# Shaping a nanobody against a cyanobacterial histidine kinase

This site on a histidine kinase from Cyanophyceae poses a mixed chemical problem. Hydrophobic side chains lie among charged ones and exposed backbone, so a binder must cover greasy surface while finding partners for the polar groups it buries.

Target sequence: MLRILTIEDEENIRDTIVETLSMEGFEVIQAENGKVGLKLAQKHLPDLILCDVLMPELDGYDVLRQLNQNRQTQGIPFIFLTAKDTSDDFRYGMNLGANDYLMKPFTTQELVMAVKSRLQRYRME

Starting nanobody: QVQLVESGGGLVQAGGSLRLSCAASGIDLSGSASAWYRQDPGKQRALVARITITGGTYYDDSVKGRFTISRDNAKNTVHLQMNSLKPEDTAVYYCNAFWFPEFRDYWGQGTQVTVSS

Predicted complex (target, then binder):
């Protein structure tokens, strides 16, 4: 079964992501912050990472940067969860090697589509 | 028809070794993420080891250092080398492959591993 790591400091959003993706047949690993997220990414080698951009101490850009420094994790599909109207953040995140981003607020359908679409493109690359 | 066929299970004494094999037909494991799961009676299947499409590996803490997952793309097989076996490793072991082109999981029928003390 495919495993998805979600790195999100807001519990309600994190719980929504877990419930939604679990219903779609994914195994979901939760991290409440960037430090836990990095540890779990290295331990579990998930098939995709969802990571909030804005987090205290270690933000989403720091997480992606560190994953790119590790050969085991650098190729894992990575989607930023970001606030609306952050086009500069989009360009910067893509330059760091993010594969896509999902704007908050998002519907359950938008979440599922973003995850499935990225996983399908990853296989084709 | 896609099939995953496990082999190599059986009865072994504690401290012994087994090598589980999973042969795939109808899909190409080089385009898959593969795993071994175990199931105890009355419980849900639990992940034992994974190998990603790019060859990254994960192990449950209870088997790390004792078990090794590997994939042979030329033979279209995935293996679980099980060393230093303990009675607690007794379970039915299932081969799993996620076939990315169809976006679908496939499962074997399972193979019994029994470790006697």
């Amino acid at each position: 079964m495919l495993r998805i790591l979600t790195i999100e400091d807001e519990e309600n959003i994190r719980d929504t992501i877990v419930e939604t993706l679990s219903m779609e047949g994914f195994e979901v690993i939760q991290a409440e912050n960037g430090k836990v997220g990095l540890k779990l990414a290295q331990k579990h080698l998930p098939d995709l990472i969802l990571c909030d951009v804005l987090m205290p101490e270690l933000d989403g850009y720091d997480v992606l940067r560190q994953l790119n420094q590790n050969r085991q994790t650098q190729g894992i599909p990575f989607i930023f969860l970001t606030a609306k109207d952050t086009s500069d953040d989009f360009r910067y995140g893509m330059n760091l090697g993010a594969n896509d981003y999902l704007m908050k607020p998002f519907t359950t359908q938008e979440l599922v589509m973003a995850v499935k679409s990225r996983l399908q493109r990853y296989r084709m690359e | 028809q896609v099939q995953l066929v496990e082999s190599g299970g059986g009865l072994v004494q504690a401290g012994g070794s087994l090598r589980l094999s999973c042969a795939a037909s109808g899909i190409d494991l080089s385009g898959s993420a593969s795993a071994w799961y175990r199931q105890d009676p009355g419980k849900q299947r639990a992940l034992v080891a994974r190998i990603t499409i790019t060859g990254g590996t994960y192990y449950d803490d209870s088997v790390k250092g004792r078990f090794t997952i590997s994939r042979d793309n030329a033979k279209n097989t995935v293996h679980l080398q099980m060393n230093s076996l303990k009675p607690e490793d007794t379970a039915v072991y299932y081969c799993n492959a996620f076939w990315f082109p169809e976006f679908r999981d496939y499962w074997g029928q399972g193979t019994q591993v029994t470790v006697s003390s």

All structures and binding outcomes here are computed predictions, not measurements. Each round alters the parent, the best design so far. Numbering is sequential along each chain, and every replacement is in the nanobody.

## CDR2 and its companion loops

Q: Does Gly31Leu/Arg50Ser strengthen or weaken the complex?

A: It is predicted to weaken it, and the parent stays. In CDR2, Arg50 forms a salt bridge with target Asp47, hydrogen-bonds to the backbone of target Leu45 and rests against target Arg3. Gly31 in CDR1 only grazes target Arg123. The variant has no reliable modelled placement. Serine's lack of reach and charge is a plausible cause, but the added leucine may also matter.

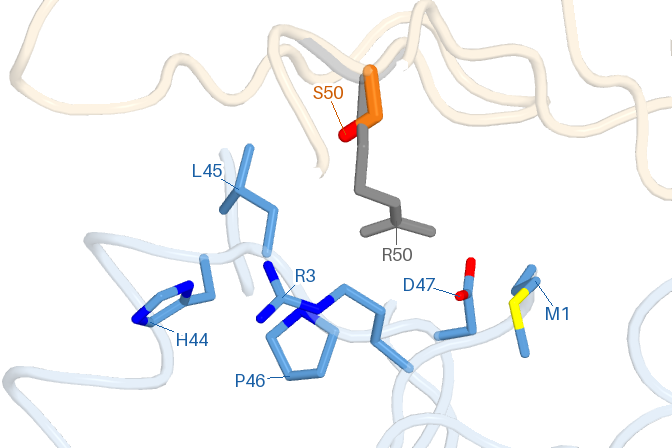
Arg50Ser laid onto the parent's pose, with the old side chain gray, the new one orange and target residues, including Arg3, Leu45 and Asp47, blue. Each close-up shows one of several predicted models, with close polar atoms joined by dashes; a bond that most other predictions lack is treated as absent in the text.

Q: Does Thr54Arg favour or disfavour binding?

A: It favours predicted binding and is kept. Threonine at this CDR2 position hardly reaches target Tyr122. The longer arginine lies against that tyrosine and hydrogen-bonds to it, which probably explains the gain.

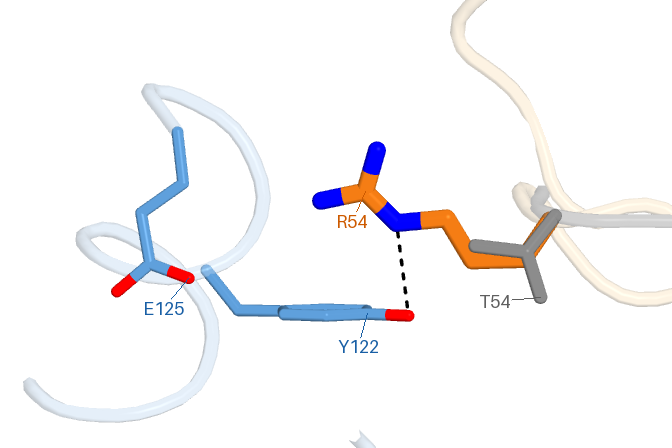
Thr54Arg beside target Tyr122 and Glu125.

Q: Is Gly56Asp/Asp105Ser likely to strengthen binding?

A: No, predicted binding is far weaker, and the pair is dropped. Gly56 in CDR2 brushes target Leu45, while Asp105 in CDR3 contacts target Met1 and hydrogen-bonds to its backbone. No dependable complex emerges. Either crowding at position 56 or reduced contact at 105 could be responsible.

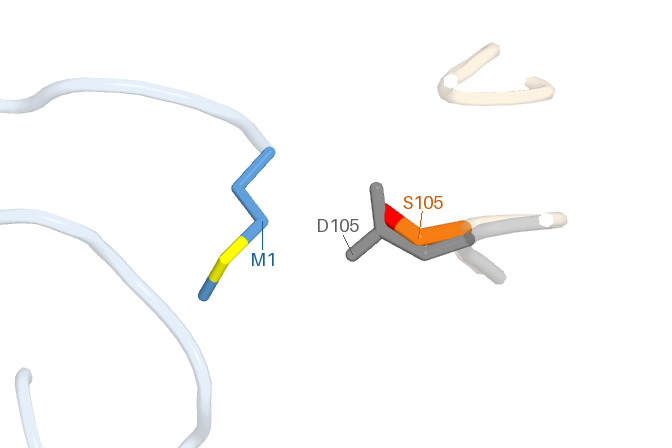
Asp105Ser laid onto the parent's pose near target Met1.

Q: Could Arg50Phe/Phe100Tyr weaken the interaction?

A: Yes, it is predicted to weaken it greatly, so the parent stands. Phenylalanine cannot reproduce Arg50's salt bridge or hydrogen bond. Tyrosine adds a hydroxyl to the CDR3 ring that lies against target Leu2 and Arg123. The variant's placement is uncertain, and this round alone cannot separate the two effects.

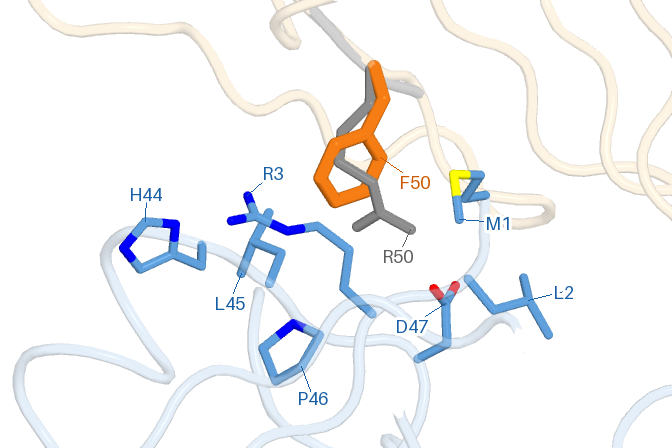
Arg50Phe overlaid on the parent's pose near target Arg3, Leu45 and Asp47.

## Around the target's last helix

Q: Does Arg54Tyr strengthen or weaken the complex?

A: It weakens the modelled complex sharply and is discarded. Arginine's packing and hydrogen bond with target Tyr122 give way to no settled arrangement. A rigid, neutral ring seems a poor substitute for a flexible, charged donor here.

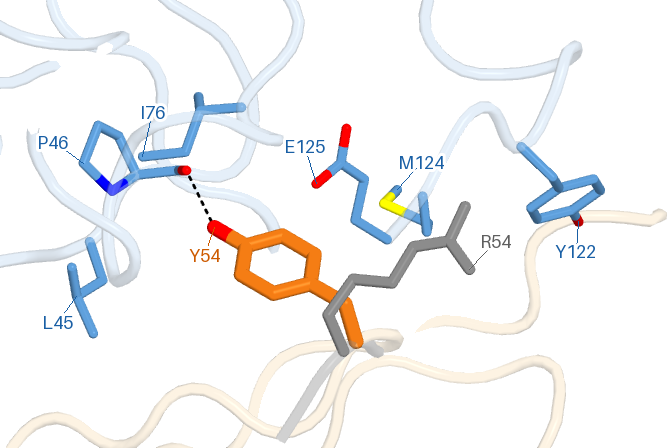
Arg54Tyr with target Leu45, Tyr122, Met124 and Glu125.

Q: Does Phe100Tyr alone favour or disfavour binding?

A: It favours binding in the prediction and joins the parent. The ring still meets target Leu2 and Arg123, so its own contacts do not explain the gain. Elsewhere, binder Arg54 trades its earlier hydrogen bond for bonds to the backbone of target Tyr122 and Glu125, which may help. The result points to Arg50Phe as the harmful half of the earlier pair.

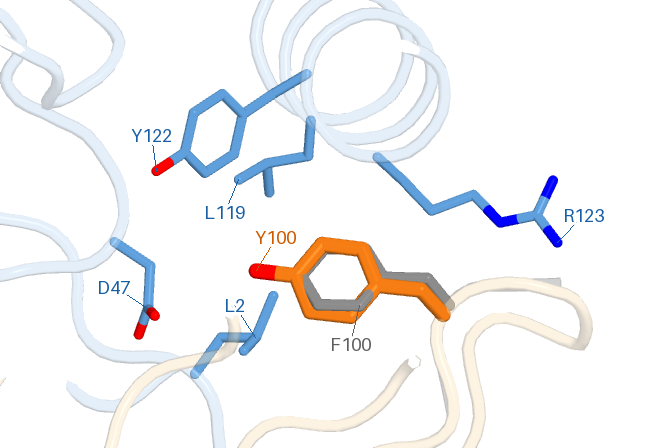
Phe100Tyr among target Leu2, Leu119 and Arg123.

Q: Is Arg54Val/Pro101Asp likely to strengthen binding?

A: No, it is expected to weaken it, and neither replacement is kept. In CDR3, Asp101 forms a salt bridge with target Arg123, which proline only skimmed. However, Val54 loses arginine's backbone hydrogen bonds and scarcely reaches target Tyr122, and binder Tyr58 loses contact with target Lys43. The new charge pair apparently cannot repay these losses.

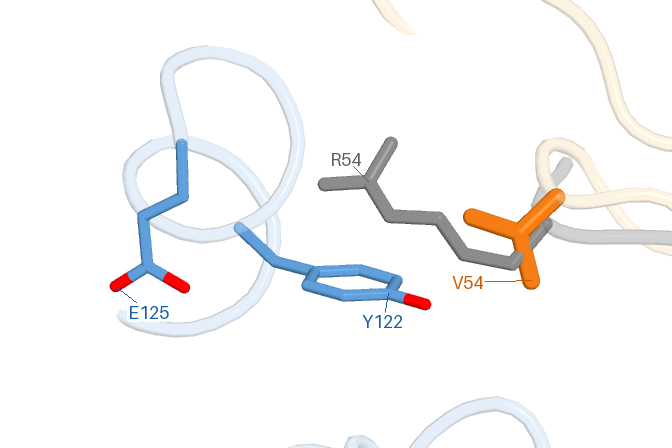
Arg54Val next to target Tyr122 and Glu125.

Q: Could Tyr100Asp weaken the interaction?

A: Yes, the predicted loss is large, and tyrosine stays. Its ring covers target Leu2 and Arg123, whereas the aspartate variant finds no convincing fit. Although an acid might seem suited to a nearby arginine, this position appears to need broad aromatic surface.

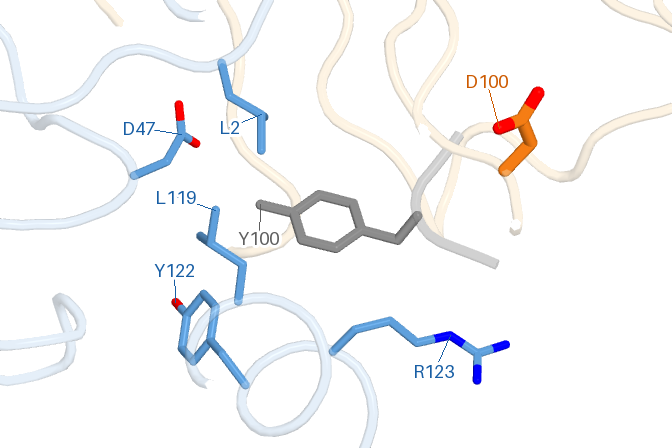
Tyr100Asp laid onto the parent's pose among target Leu2, Asp47 and Arg123.

## Across the CDR2 and CDR3 contacts

Q: Does Arg50Met/Gly56Ala strengthen or weaken the complex?

A: It is predicted to weaken it severely, leaving the parent unchanged. Arg50 now hydrogen-bonds to the backbone of target Met1 and Leu45 while pairing with target Asp47. Methionine offers length without that polar chemistry, and alanine adds a methyl near target Leu45. With no trustworthy placement, either could contribute.

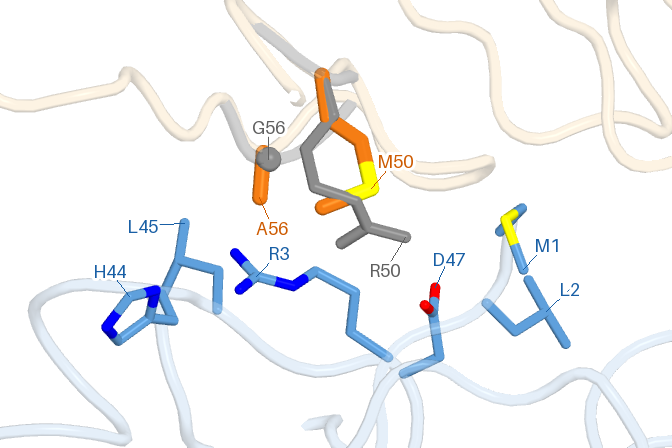
Arg50Met/Gly56Ala overlaid on the parent's pose near target Met1, Leu45 and Asp47.

Q: Does Arg54Thr/Pro101His favour or disfavour binding?

A: It strongly disfavours predicted binding and is set aside. No clear binding geometry emerges. Threonine probably forfeits arginine's bonds to target Tyr122 and Glu125, while histidine removes proline's backbone constraint near target Arg123. The starting design docked with Thr54, so that replacement may not be the whole explanation.

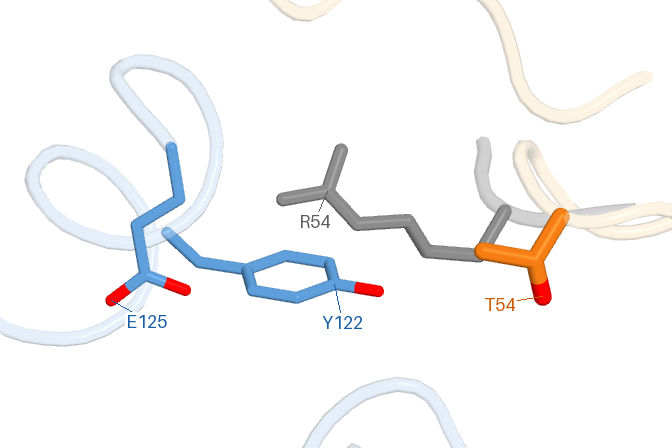
Arg54Thr beside target Tyr122 and Glu125.

Q: Is Phe103Ser likely to strengthen binding?

A: No, computed binding is much weaker, and phenylalanine remains. This CDR3 ring nestles among target Phe26, Lys116, Leu119 and Gln120. The variant cannot be placed reliably, probably because small, polar serine leaves that patch unfilled.

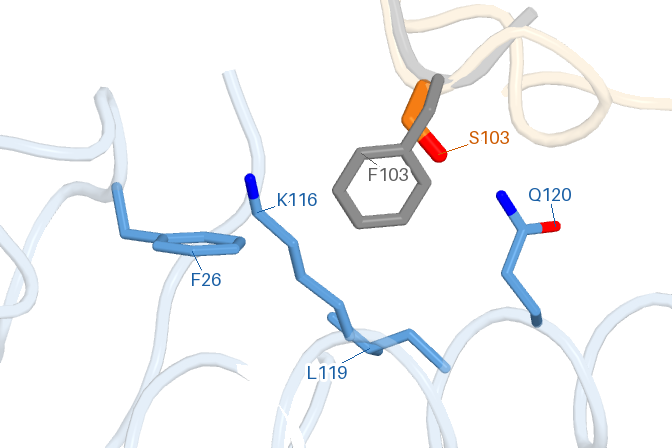
Phe103Ser laid onto the parent's pose among target Phe26, Lys116, Leu119 and Gln120.

Q: Could Tyr58Ser/Phe103Ser weaken the interaction?

A: Yes, it is expected to weaken it greatly, and the pair is rejected. It also removes the CDR2 ring that leans on target Lys43 and His44, and the placement is again unresolved. Because Phe103Ser is so damaging alone, the cost of Tyr58Ser remains unknown.

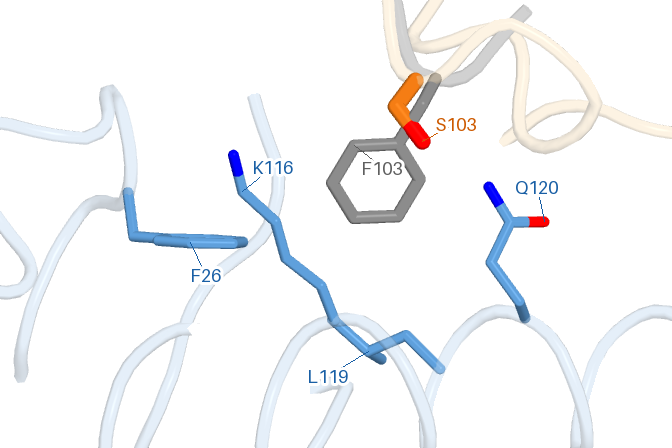
Phe103Ser from the paired variant, overlaid on the parent's pose near target Phe26 and Leu119.

Q: Does Arg50Glu strengthen or weaken the complex?

A: It weakens the modelled complex drastically, so arginine is retained. The variant has no well-defined fit. Glutamate would face target Asp47 with a like charge and could not donate arginine's hydrogen bonds to the target backbone. Any attraction to nearby target Arg3 seems insufficient to compensate.

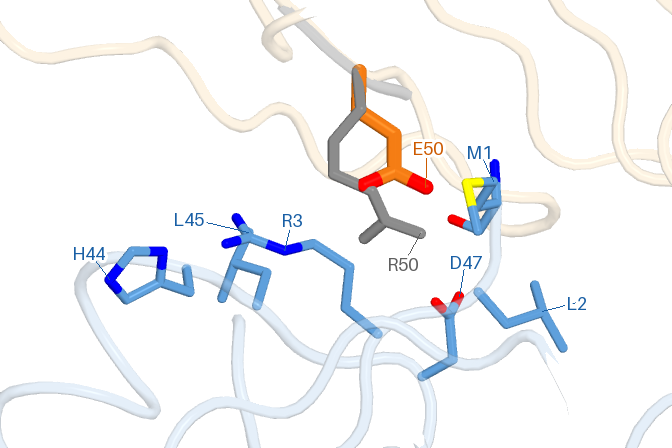
Arg50Glu laid onto the parent's pose near target Arg3, Leu45 and Asp47.

## In and beside the contact surface

Q: Does Ser34Val/Thr57Ile favour or disfavour binding?

A: It favours predicted binding, and both replacements carry forward. Position 34 in CDR1 has no steady target contact before or after, and position 57 in CDR2 still only brushes target Leu45. Binder Arg50 loses both a close like-charge approach to target Arg3 and its hydrogen bond to target Leu45. These contacts do not clearly explain the gain.

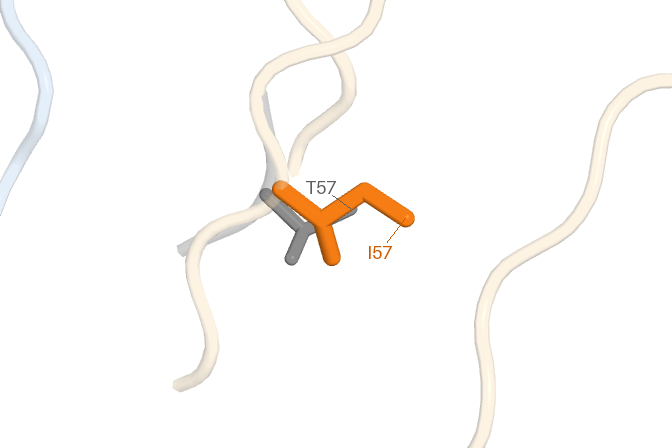
Thr57Ile, with no target residue close enough to be drawn.

Q: Is Ala33Val/Asp105Asn likely to strengthen binding?

A: Yes, the prediction is stronger binding, and this becomes the parent. In CDR1, Val33 presses against target Leu2, which alanine hardly reached. Asn105 keeps contact with target Met1 but loses the backbone hydrogen bond. Meanwhile, binder framework residue Tyr37 gains a bond to that backbone, and Tyr100 reaches target Leu119. Snugger hydrophobic packing is a plausible reason, though neither replacement is tested alone.

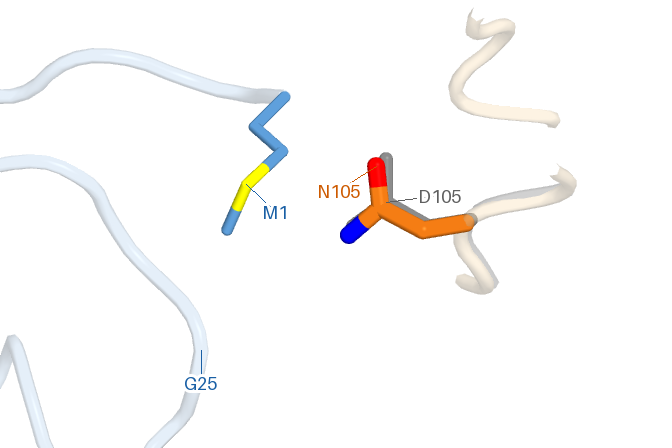
Asp105Asn near target Met1 and Gly25.

Q: Could Ile53Leu/Trp99Asp weaken the interaction?

A: Unlikely; it is predicted to strengthen it, and both are kept. In CDR2, Leu53 retains isoleucine's contact with target Tyr122 and adds target Arg123. Position 99 in CDR3 makes no steady target contact as either residue. Leucine's different branching may fit the helix better, but an indirect effect of Asp99 is also possible.

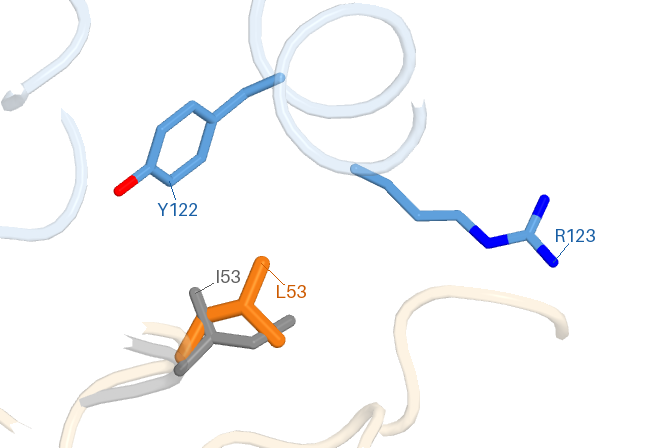
Ile53Leu against target Tyr122 and Arg123.

## The whole interface

The best design carries Ala33Val/Ser34Val/Ile53Leu/Thr54Arg/Thr57Ile/Trp99Asp/Phe100Tyr/Asp105Asn. Its interface is confidently modelled, and its predicted binding is far better than the starting nanobody's.

Final nanobody: QVQLVESGGGLVQAGGSLRLSCAASGIDLSGSVVAWYRQDPGKQRALVARITLRGGIYYDDSVKGRFTISRDNAKNTVHLQMNSLKPEDTAVYYCNAFDYPEFRNYWGQGTQVTVSS

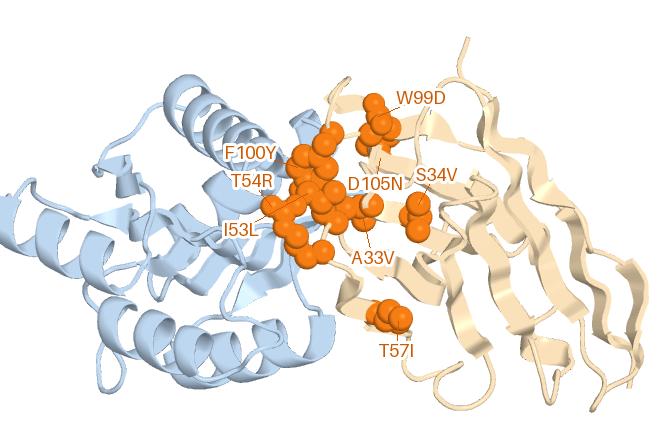
The final complex, with the target pale blue, the binder pale orange and side chains that differ from the start as orange spheres.

The predictions favour two binder arginines: Arg50 to pair with target Asp47 and bond to nearby backbone, and Arg54 to reach the backbone of target Tyr122 and Glu125. They also favour aromatic rings, with Tyr100 over target Leu2, Leu119 and Arg123, and Phe103 in the patch beside target Phe26. Aliphatic Val33 and Leu53 extend the packing, although each is supported only as part of a pair.

Around this core, binder Tyr37, Asn96, Asn105 and Trp107 surround target Met1, while binder Tyr58 and Asp61 meet target Lys43; none is tested individually. The predictions argue against replacing either arginine, exchanging the rings at 100 and 103 for small polar side chains, or giving up established packing and hydrogen bonds for a new salt bridge.